Researcher: The target is phosphinothricin acetyltransferase: MLIKKLLPEHWESVKKIYELGIATGLATFETQVPDWNNWDEKHLPFGRLVCIIDERVAGWVAISSVSSRDVYKGIAEISIYIHPSFKGLGIGFVLLNNVISESEENGIWTLQAGIFEENKSSYRLHEKAGFRKVGYRENLGQVNNQWHNIILFERRSKLVGFNLI

The starting nanobody, numbered sequentially along its chain, is: QVQLQESGGGLVQAGGSLRLSCAVSGITRIIRLLYWYRQAPGKQRELVAIIELEGGAEYADSAKGRFTISRDNTKNTVYLQMDNLKPEDTAVYYCNANRLLTEYWGQGTQVTVSS

The two are predicted to dock like this:
Amino acid sequence: MLIKKLLPEHWESVKKIYELGIATGLATFETQVPDWNNWDEKHLPFGRLVCIIDERVAGWVAISSVSSRDVYKGIAEISIYIHPSFKGLGIGFVLLNNVISESEENGIWTLQAGIFEENKSSYRLHEKAGFRKVGYRENLGQVNNQWHNIILFERRSKLVGFNLI
Amino acid sequence: QVQLQESGGGLVQAGGSLRLSCAVSGITRIIRLLYWYRQAPGKQRELVAIIELEGGAEYADSAKGRFTISRDNTKNTVYLQMDNLKPEDTAVYYCNANRLLTEYWGQGTQVTVSS
């Protein structure tokens, strides 16, 4: 498996994987995939990666700012999606660990993820990658007329954000 | 330049055990992910196990319950403990790393499991 920067040439594959994730009803409150320009604007220009297996995009990860306040500039939220045909190959683990590295190289000191309670595979993935459960948010929102509880995960970098002198 | 060197391969009877080692050299920064792959004759190279910097690991289905990946960050070495070996585990085993989106491969070590 090969990890590459997510580029516009990958968009059709990224869009399809995102659509499949939305269709599960377990991954996101989004109901439609945005166009490339809207997606590109909402995500940071670093920490956007694809996994390639046999010349096919098997999954993607990207990060976005959580606040416009400068004091929180080092905090980002993760979106990660794996194509169903490639599940069980450790792709999520590889993508998540790669985005952790790239985020740290670009000054991110905290990564966050909001995970539907029903999404047990995502829960286990984030735990294994060293995320800590920091909250449980009751019926935070709804999609397809179903309210969802959200488990909030966070990983504080041990390498970035320690300039205390 | 990053270099990987595998060792510990050999001939073993079915049901036996082997421990593979991979020494990583030429690094100036920590490598978060280290991998073991294997390639049997006439087959595609396949993932066996992955280990991240703090010891979190993933395994292929064929390796679960029999193989254990570990790392010693002070020695820059990754290990693969292989227990209850089967003839189908016969392959060249490769150590792999990815750094700055560049892949690094060892030369491989042969594991042969006889019935």

Modeller: The structures and binding effects are predictions, not measurements, and may be mistaken.

Researcher: Do Tyr35Trp, Glu52Lys and Asn98Lys together favour or disfavour binding?

Modeller: They are predicted to disfavour it strongly. Originally, Tyr35 in CDR1 rests on target Val94, Glu52 in CDR2 on target Phe93 and Asn97, and Asn98 in CDR3 grazes target Ile3. The variant has no reliable placement, so contacts cannot show whether added bulk or positive charge is responsible.

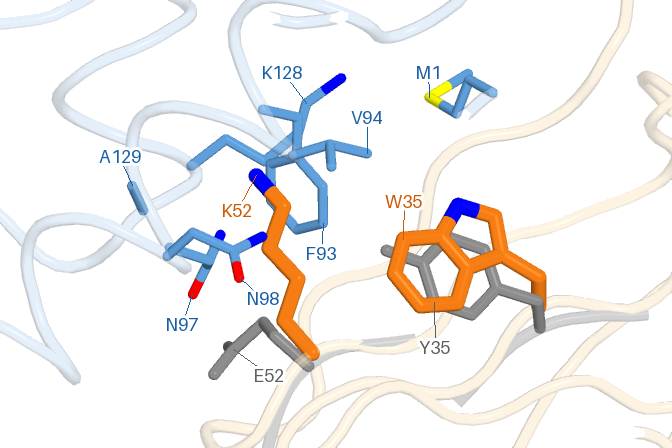
Glu52Lys and Tyr35Trp overlaid on the earlier pose, old side chains gray and new orange, with target Phe93, Val94 and Asn97 in blue. Only one of the repeated predictions is pictured each time, with dashes for its possible hydrogen bonds; the text goes by what most predictions agree on, which may be fewer bonds.

Researcher: What's the likely effect of Gly56Tyr, Leu100Phe and Leu101Ile?

Modeller: A predicted loss in binding. Two faint contacts grow: Tyr56 in CDR2 lies against target Phe93 and Lys128, while Phe100 in CDR3 meets target Leu49 and Glu102, with a backbone hydrogen bond to target Asn98. However, Ile101 only brushes target Ile3 and Lys4, where leucine sat snugly, which may outweigh those gains.

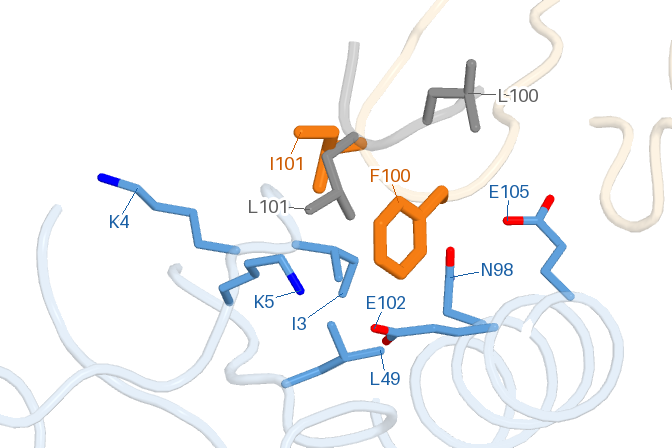
Leu100Phe and Leu101Ile with target Ile3, Lys4, Leu49 and Glu102.

Researcher: Could Ile50Arg, Ala57Asn and Leu101Met weaken the interaction?

Modeller: Yes, severe weakening is expected. Ile50 in CDR2 covered target Phe93, Ala57 skimmed it, and Leu101 met target Ile3 and Lys4. Putting a charge against that aromatic ring may be costly, but the new complex is too uncertain to tell.

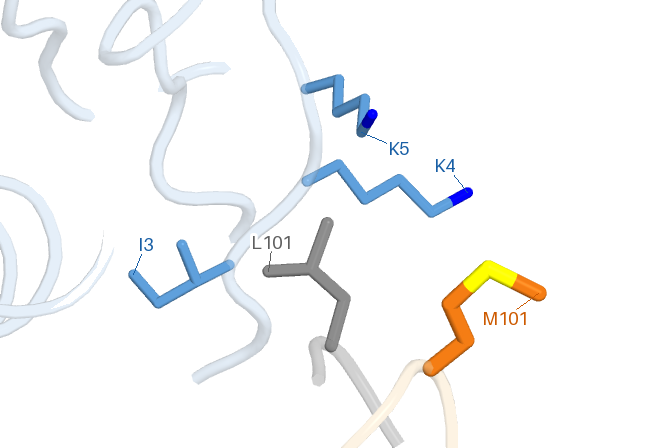
Leu101Met overlaid on the earlier pose, with target Ile3, Lys4 and Lys5.

Researcher: Do Glu54Gln, Leu100Phe and Glu103Ile make the binder stickier?

Modeller: No, far less sticky as modelled, with no dependable binding geometry. Neutral glutamine cannot keep the salt bridge from Glu54 in CDR2 to target Lys158. Binder Leu100 and Glu103 made only glancing contacts, though their replacements could also contribute.

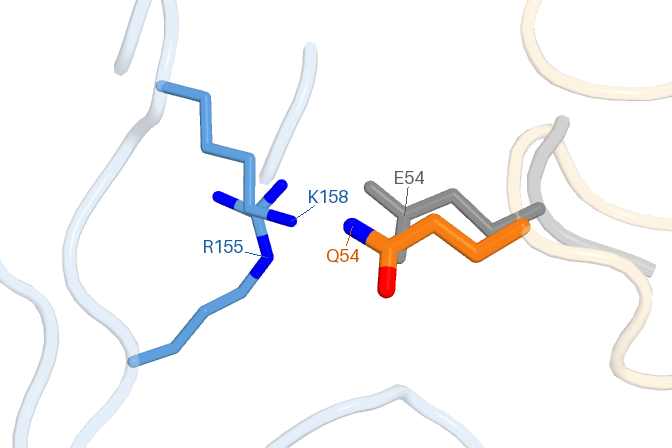
Glu54Gln with target Arg155 and Lys158.

Researcher: In which direction does Leu100Ser shift affinity?

Modeller: Neither; predicted affinity is about unchanged. Leucine hardly reached target Glu105, so there is probably little to lose. Serine finds no lasting partner, while binder Leu101 picks up target Leu49. The starting design remains the best design so far.

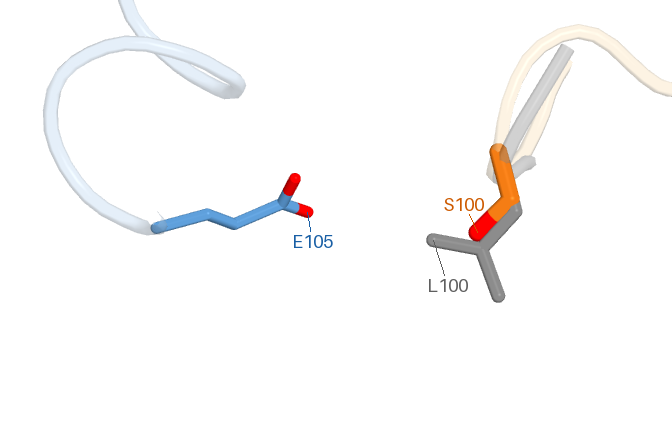
Leu100Ser with target Glu105.

Researcher: How would binding shift with Gly56Ala?

Modeller: It is predicted to strengthen. Glycine scarcely reached target Phe93 and Lys128; alanine settles against both, and binder Ala57 gains a backbone hydrogen bond to that lysine. The added methyl plausibly fills a gap and steadies CDR2. This becomes the best design so far.

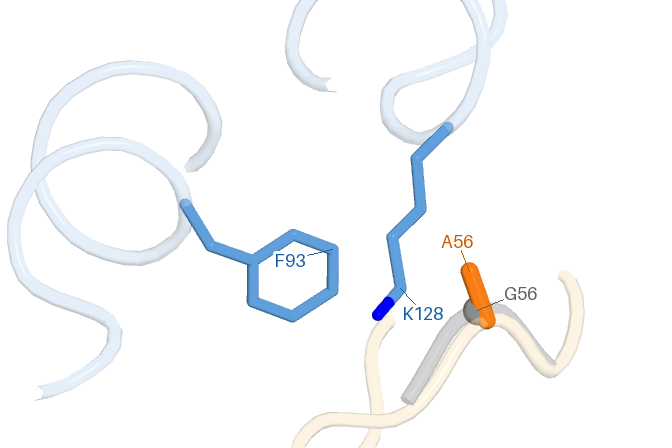
Gly56Ala with target Phe93 and Lys128.

Researcher: Does Arg32Lys favour or disfavour binding?

Modeller: It heavily disfavours predicted binding. Arg32 in CDR1 lies along target Asn97 and Ile100, hydrogen-bonds to target Ser101 and forms a salt bridge with target Glu104, despite the positive target Arg155 nearby. Lysine keeps the charge but gives no trustworthy complex, suggesting that arginine's reach and broad hydrogen-bonding head matter.

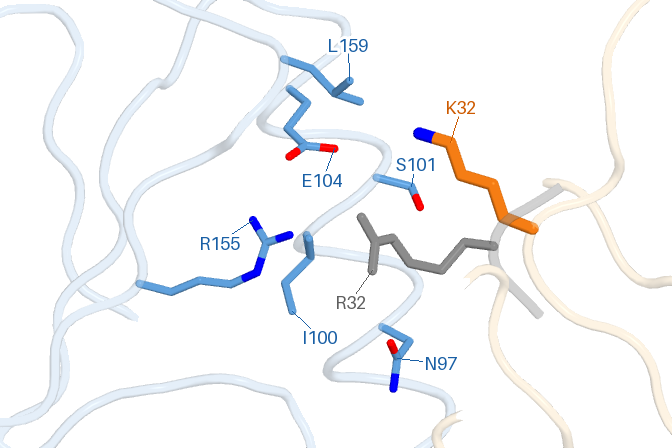
Arg32Lys with target Asn97, Ile100, Ser101 and Glu104.

Researcher: What's the likely effect of Ile30Pro, Ala57Leu and Arg99His?

Modeller: A computed gain in binding, and all three carry forward. The contacts don't explain it: binder position 30 stays off the target, Leu57 keeps the backbone bond to target Lys128, and His99 in CDR3 gives up a salt bridge to target Glu105. Proline might stiffen CDR1.

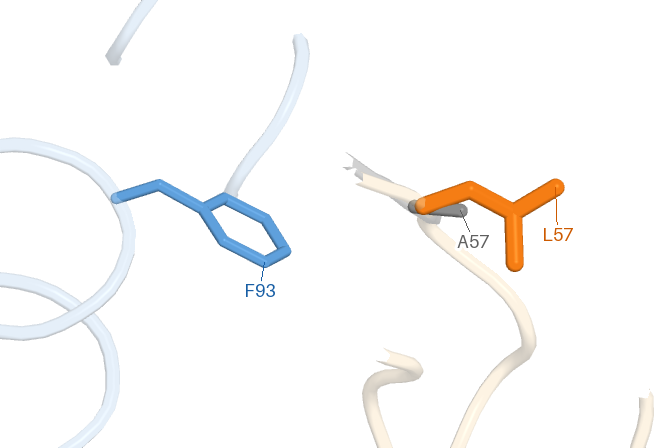
Ala57Leu with target Phe93.

Researcher: Could Leu33Phe, Tyr35Pro and Glu52Gln weaken the interaction?

Modeller: Yes, the predicted weakening is large. Leu33 in CDR1 and Tyr35 both leaned on target Val94, and Glu52 on target Phe93. The new contacts are unresolved, but phenylalanine could crowd that helix, and proline could distort the binder's backbone.

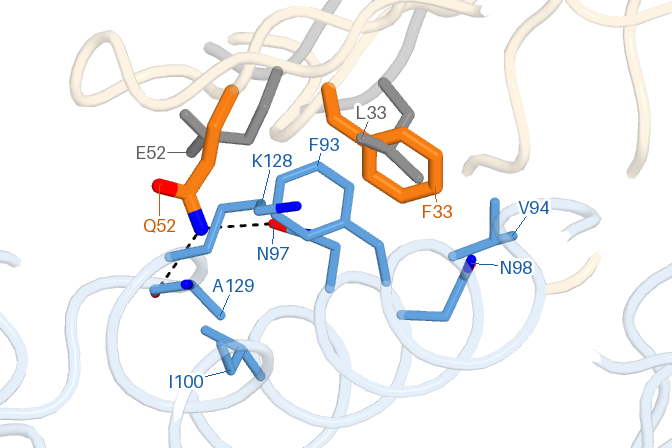
Leu33Phe and Glu52Gln with target Phe93, Val94 and Asn97.

Researcher: Does Leu101Phe make the binder stickier?

Modeller: No, it is modelled as less sticky. Leucine met target Lys5 and Leu49; the ring adds target Lys4 and Glu102, and binder Ile50 gains contact with target Phe93. Yet binder Leu100 loses target Glu105, so fitting the ring may cost something elsewhere in this CDR3.

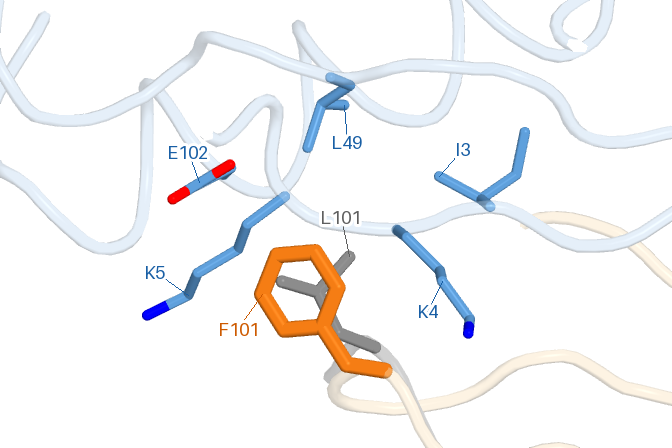
Leu101Phe with target Lys4, Lys5, Leu49 and Glu102.

Researcher: Which way do Arg32Tyr, Leu33Pro and Leu57Ser shift affinity?

Modeller: Sharply downward in the prediction, with no credible bound arrangement. Tyrosine cannot reproduce Arg32's salt bridge to target Glu104, and proline replaces the leucine against target Val94 and Asn97. Binder position 57 bonded through its backbone, so the CDR1 mutations seem likelier causes.

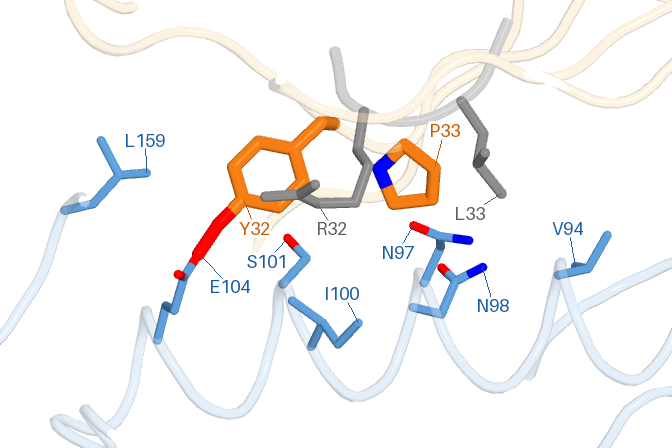
Arg32Tyr and Leu33Pro with target Val94, Asn97 and Glu104.

Researcher: How would binding shift with Glu52Asn, Leu101Phe and Glu103Gln?

Modeller: It is expected to strengthen, making this the best design so far. Asn52 keeps target Phe93 and adds a hydrogen bond to target Asn97. Gln103 bonds to the backbone of target Met1 and rests on target Leu2, both of which glutamate only grazed. Phe101 again spans target Lys4, Lys5, Leu49 and Glu102.

Elsewhere, binder Arg32 trades its bonds to target Ser101 and Glu104 for one to target Asn97, binder Glu54 pairs with target Arg155, and binder Arg29 loses its salt bridge to target Glu105. Since Leu101Phe alone fares worse, the two acid-to-amide mutations appear to make the difference as a pair, perhaps because amides can donate hydrogen bonds.

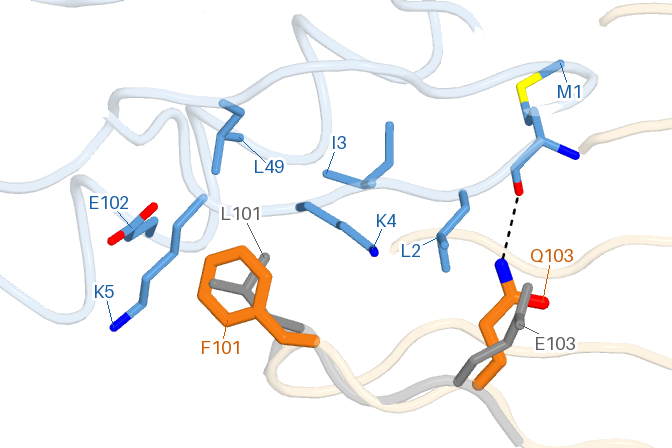
Leu101Phe and Glu103Gln with target Met1, Leu2, Lys5 and Leu49.

Researcher: Do Arg32Leu, Leu57Phe and Phe101Met favour or disfavour binding?

Modeller: They disfavour it in the prediction. Leu32 still touches target Asn97, but its side chain cannot hydrogen-bond. Met101 meets target Ile3 and Lys4, giving up the ring's wider patch, and binder Glu54 loses target Arg155. Phe57 keeps the backbone bond, so the harm probably lies in those losses.

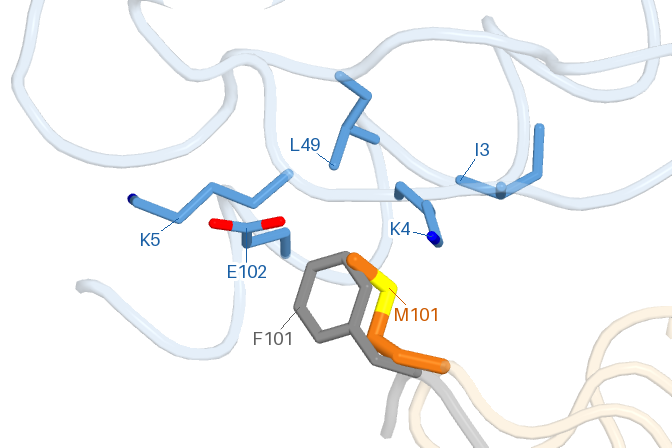
Phe101Met with target Ile3, Lys4, Lys5, Leu49 and Glu102.

Researcher: What's the likely effect of Asn52Pro, Ala56Val and Phe101Trp?

Modeller: A large predicted loss. Proline removes the amide that bonded to target Asn97, valine adds bulk at target Phe93, and tryptophan enlarges the ring by target Leu49. Crowding is plausible, though the variant cannot be positioned with confidence.

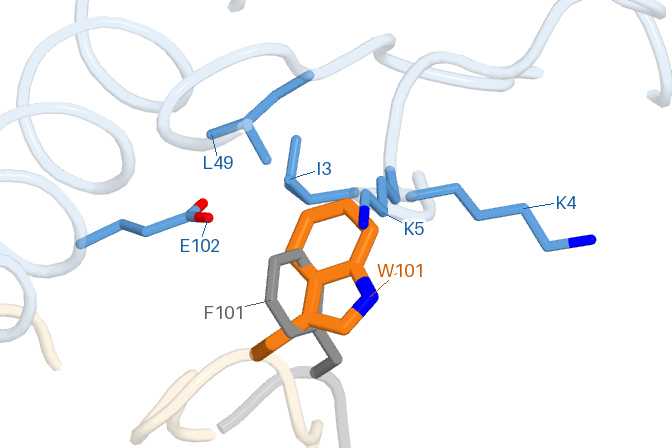
Phe101Trp with target Lys4, Lys5, Leu49 and Glu102.

Researcher: Could Ile31Phe and Leu57Thr weaken the interaction?

Modeller: Unlikely; they are predicted to strengthen it, and both are kept. Neither residue at position 31 in CDR1 holds onto the target, and Thr57 retains the backbone bond to target Lys128. The contacts therefore leave the gain unexplained, though loop shape may contribute.

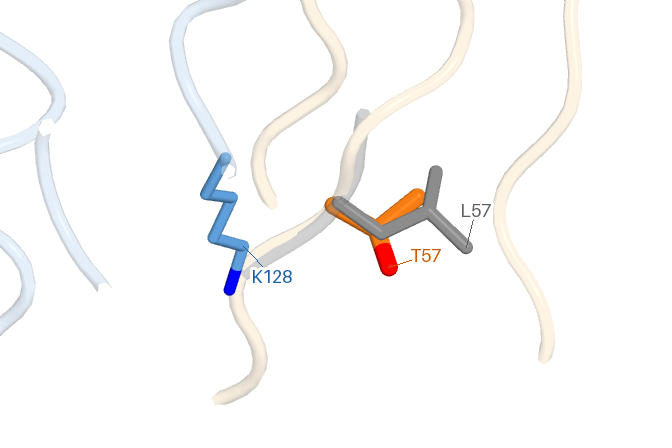
Leu57Thr with target Lys128.

Researcher: Do Tyr35Ala, Ile50Val and Leu100Tyr make the binder stickier?

Modeller: No, it is computed to be less sticky. Val50 keeps target Phe93 and adds target Val94, while Tyr100 keeps leucine's contacts and adds hydrogen bonds to target Asn98 and Glu105. But Ala35 loses tyrosine's light touch on the helix, and binder Glu58 leaves target Gly90. Shrinking two side chains may undermine the binding face despite the extra bonds.

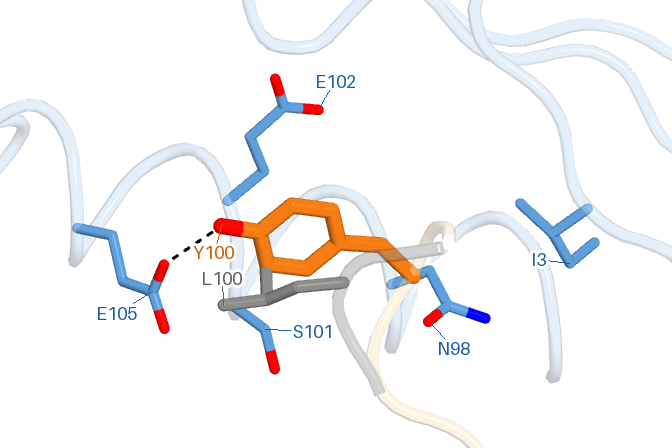
Leu100Tyr with target Asn98, Ser101, Glu102 and Glu105.

Researcher: In which direction do Arg32Lys, Leu33Ile and Tyr35Val shift affinity?

Modeller: Downward; predicted affinity drops. Lys32 loses the hydrogen bond to target Asn97 and contact with target Ile100, yet stays near the like-charged target Arg155. Ile33 and Val35 miss target Val94, and binder Glu54 loses its salt bridge. New hydrogen bonds from binder Asn98 and His99 apparently don't compensate.

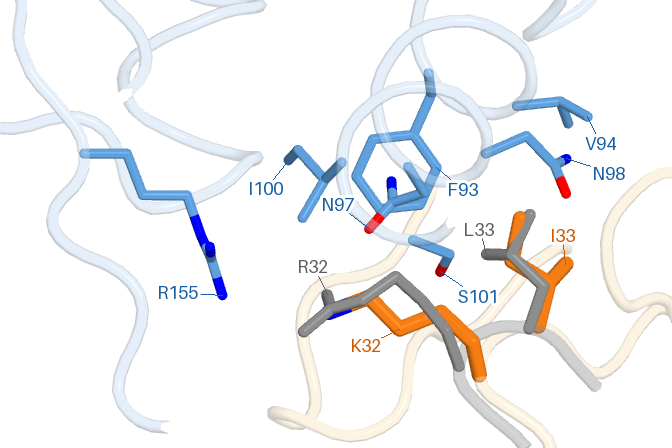
Arg32Lys and Leu33Ile with target Val94, Asn97, Ile100 and Arg155.

Researcher: How would binding shift with Leu33Gln?

Modeller: It is expected to weaken. Glutamine stays against target Asn97 and hydrogen-bonds to target Asn98, but gives up target Val94. Although binder Tyr35 now leans on that valine, leucine's hydrophobic fit seems worth more than the new polar bond.

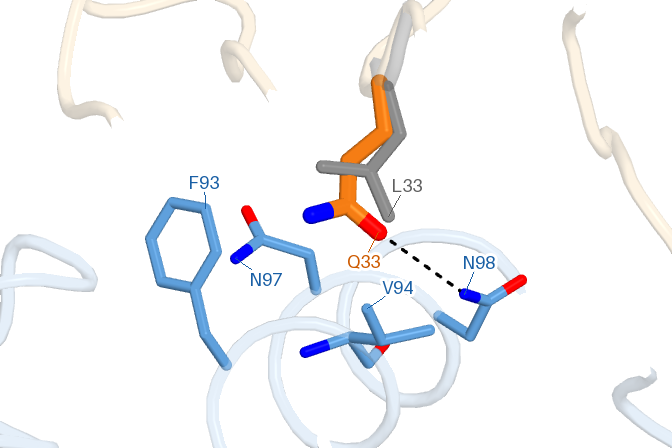
Leu33Gln with target Val94, Asn97 and Asn98.

Researcher: Which design is best overall?

Modeller: The one carrying Ile30Pro, Ile31Phe, Glu52Asn, Gly56Ala, Ala57Thr, Arg99His, Leu101Phe and Glu103Gln. It is predicted to bind far better than the start, with a confidently modelled interface.

Its sequence is: QVQLQESGGGLVQAGGSLRLSCAVSGITRPFRLLYWYRQAPGKQRELVAIINLEGATEYADSAKGRFTISRDNTKNTVYLQMDNLKPEDTAVYYCNANHLFTQYWGQGTQVTVSS

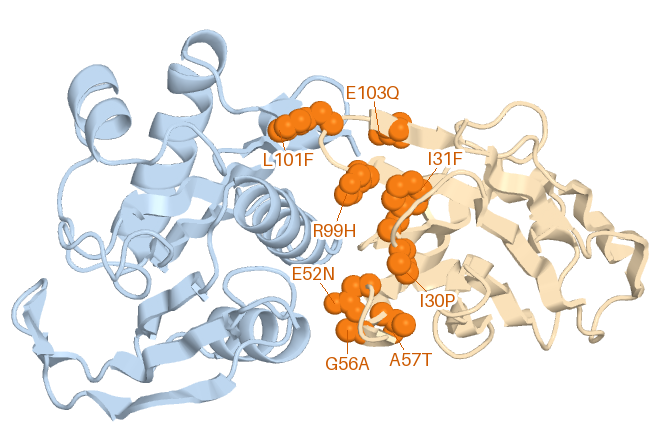
The final complex, target pale blue and binder pale orange, with side chains that differ from the start as orange spheres.

Researcher: What does this target want from a binder?

Modeller: The predictions favour modest hydrophobic side chains around target Phe93 and Val94, supplied by binder Leu33, Ile50 and Ala56. Beside them, binder Arg32 and Asn52 offer hydrogen bonds to target Asn97. The binder's acidic Glu54 and Glu58 pair with target Arg155 and Lys128, while position 57 bonds through its backbone and accepts several side chains.

In CDR3, they favour Leu100 along the target helix, and Phe101 near target Lys5 and Leu49 when accompanied by binder Asn52 and Gln103, the latter reaching the target's N-terminus. They disfavour replacing binder Arg32, even with lysine, or putting glutamine in place of Leu33. Variants that replace binder Tyr35 or put an aromatic ring at position 100 also fare worse, though those mutations are never isolated. Extra contacts alone do not reliably improve predicted binding.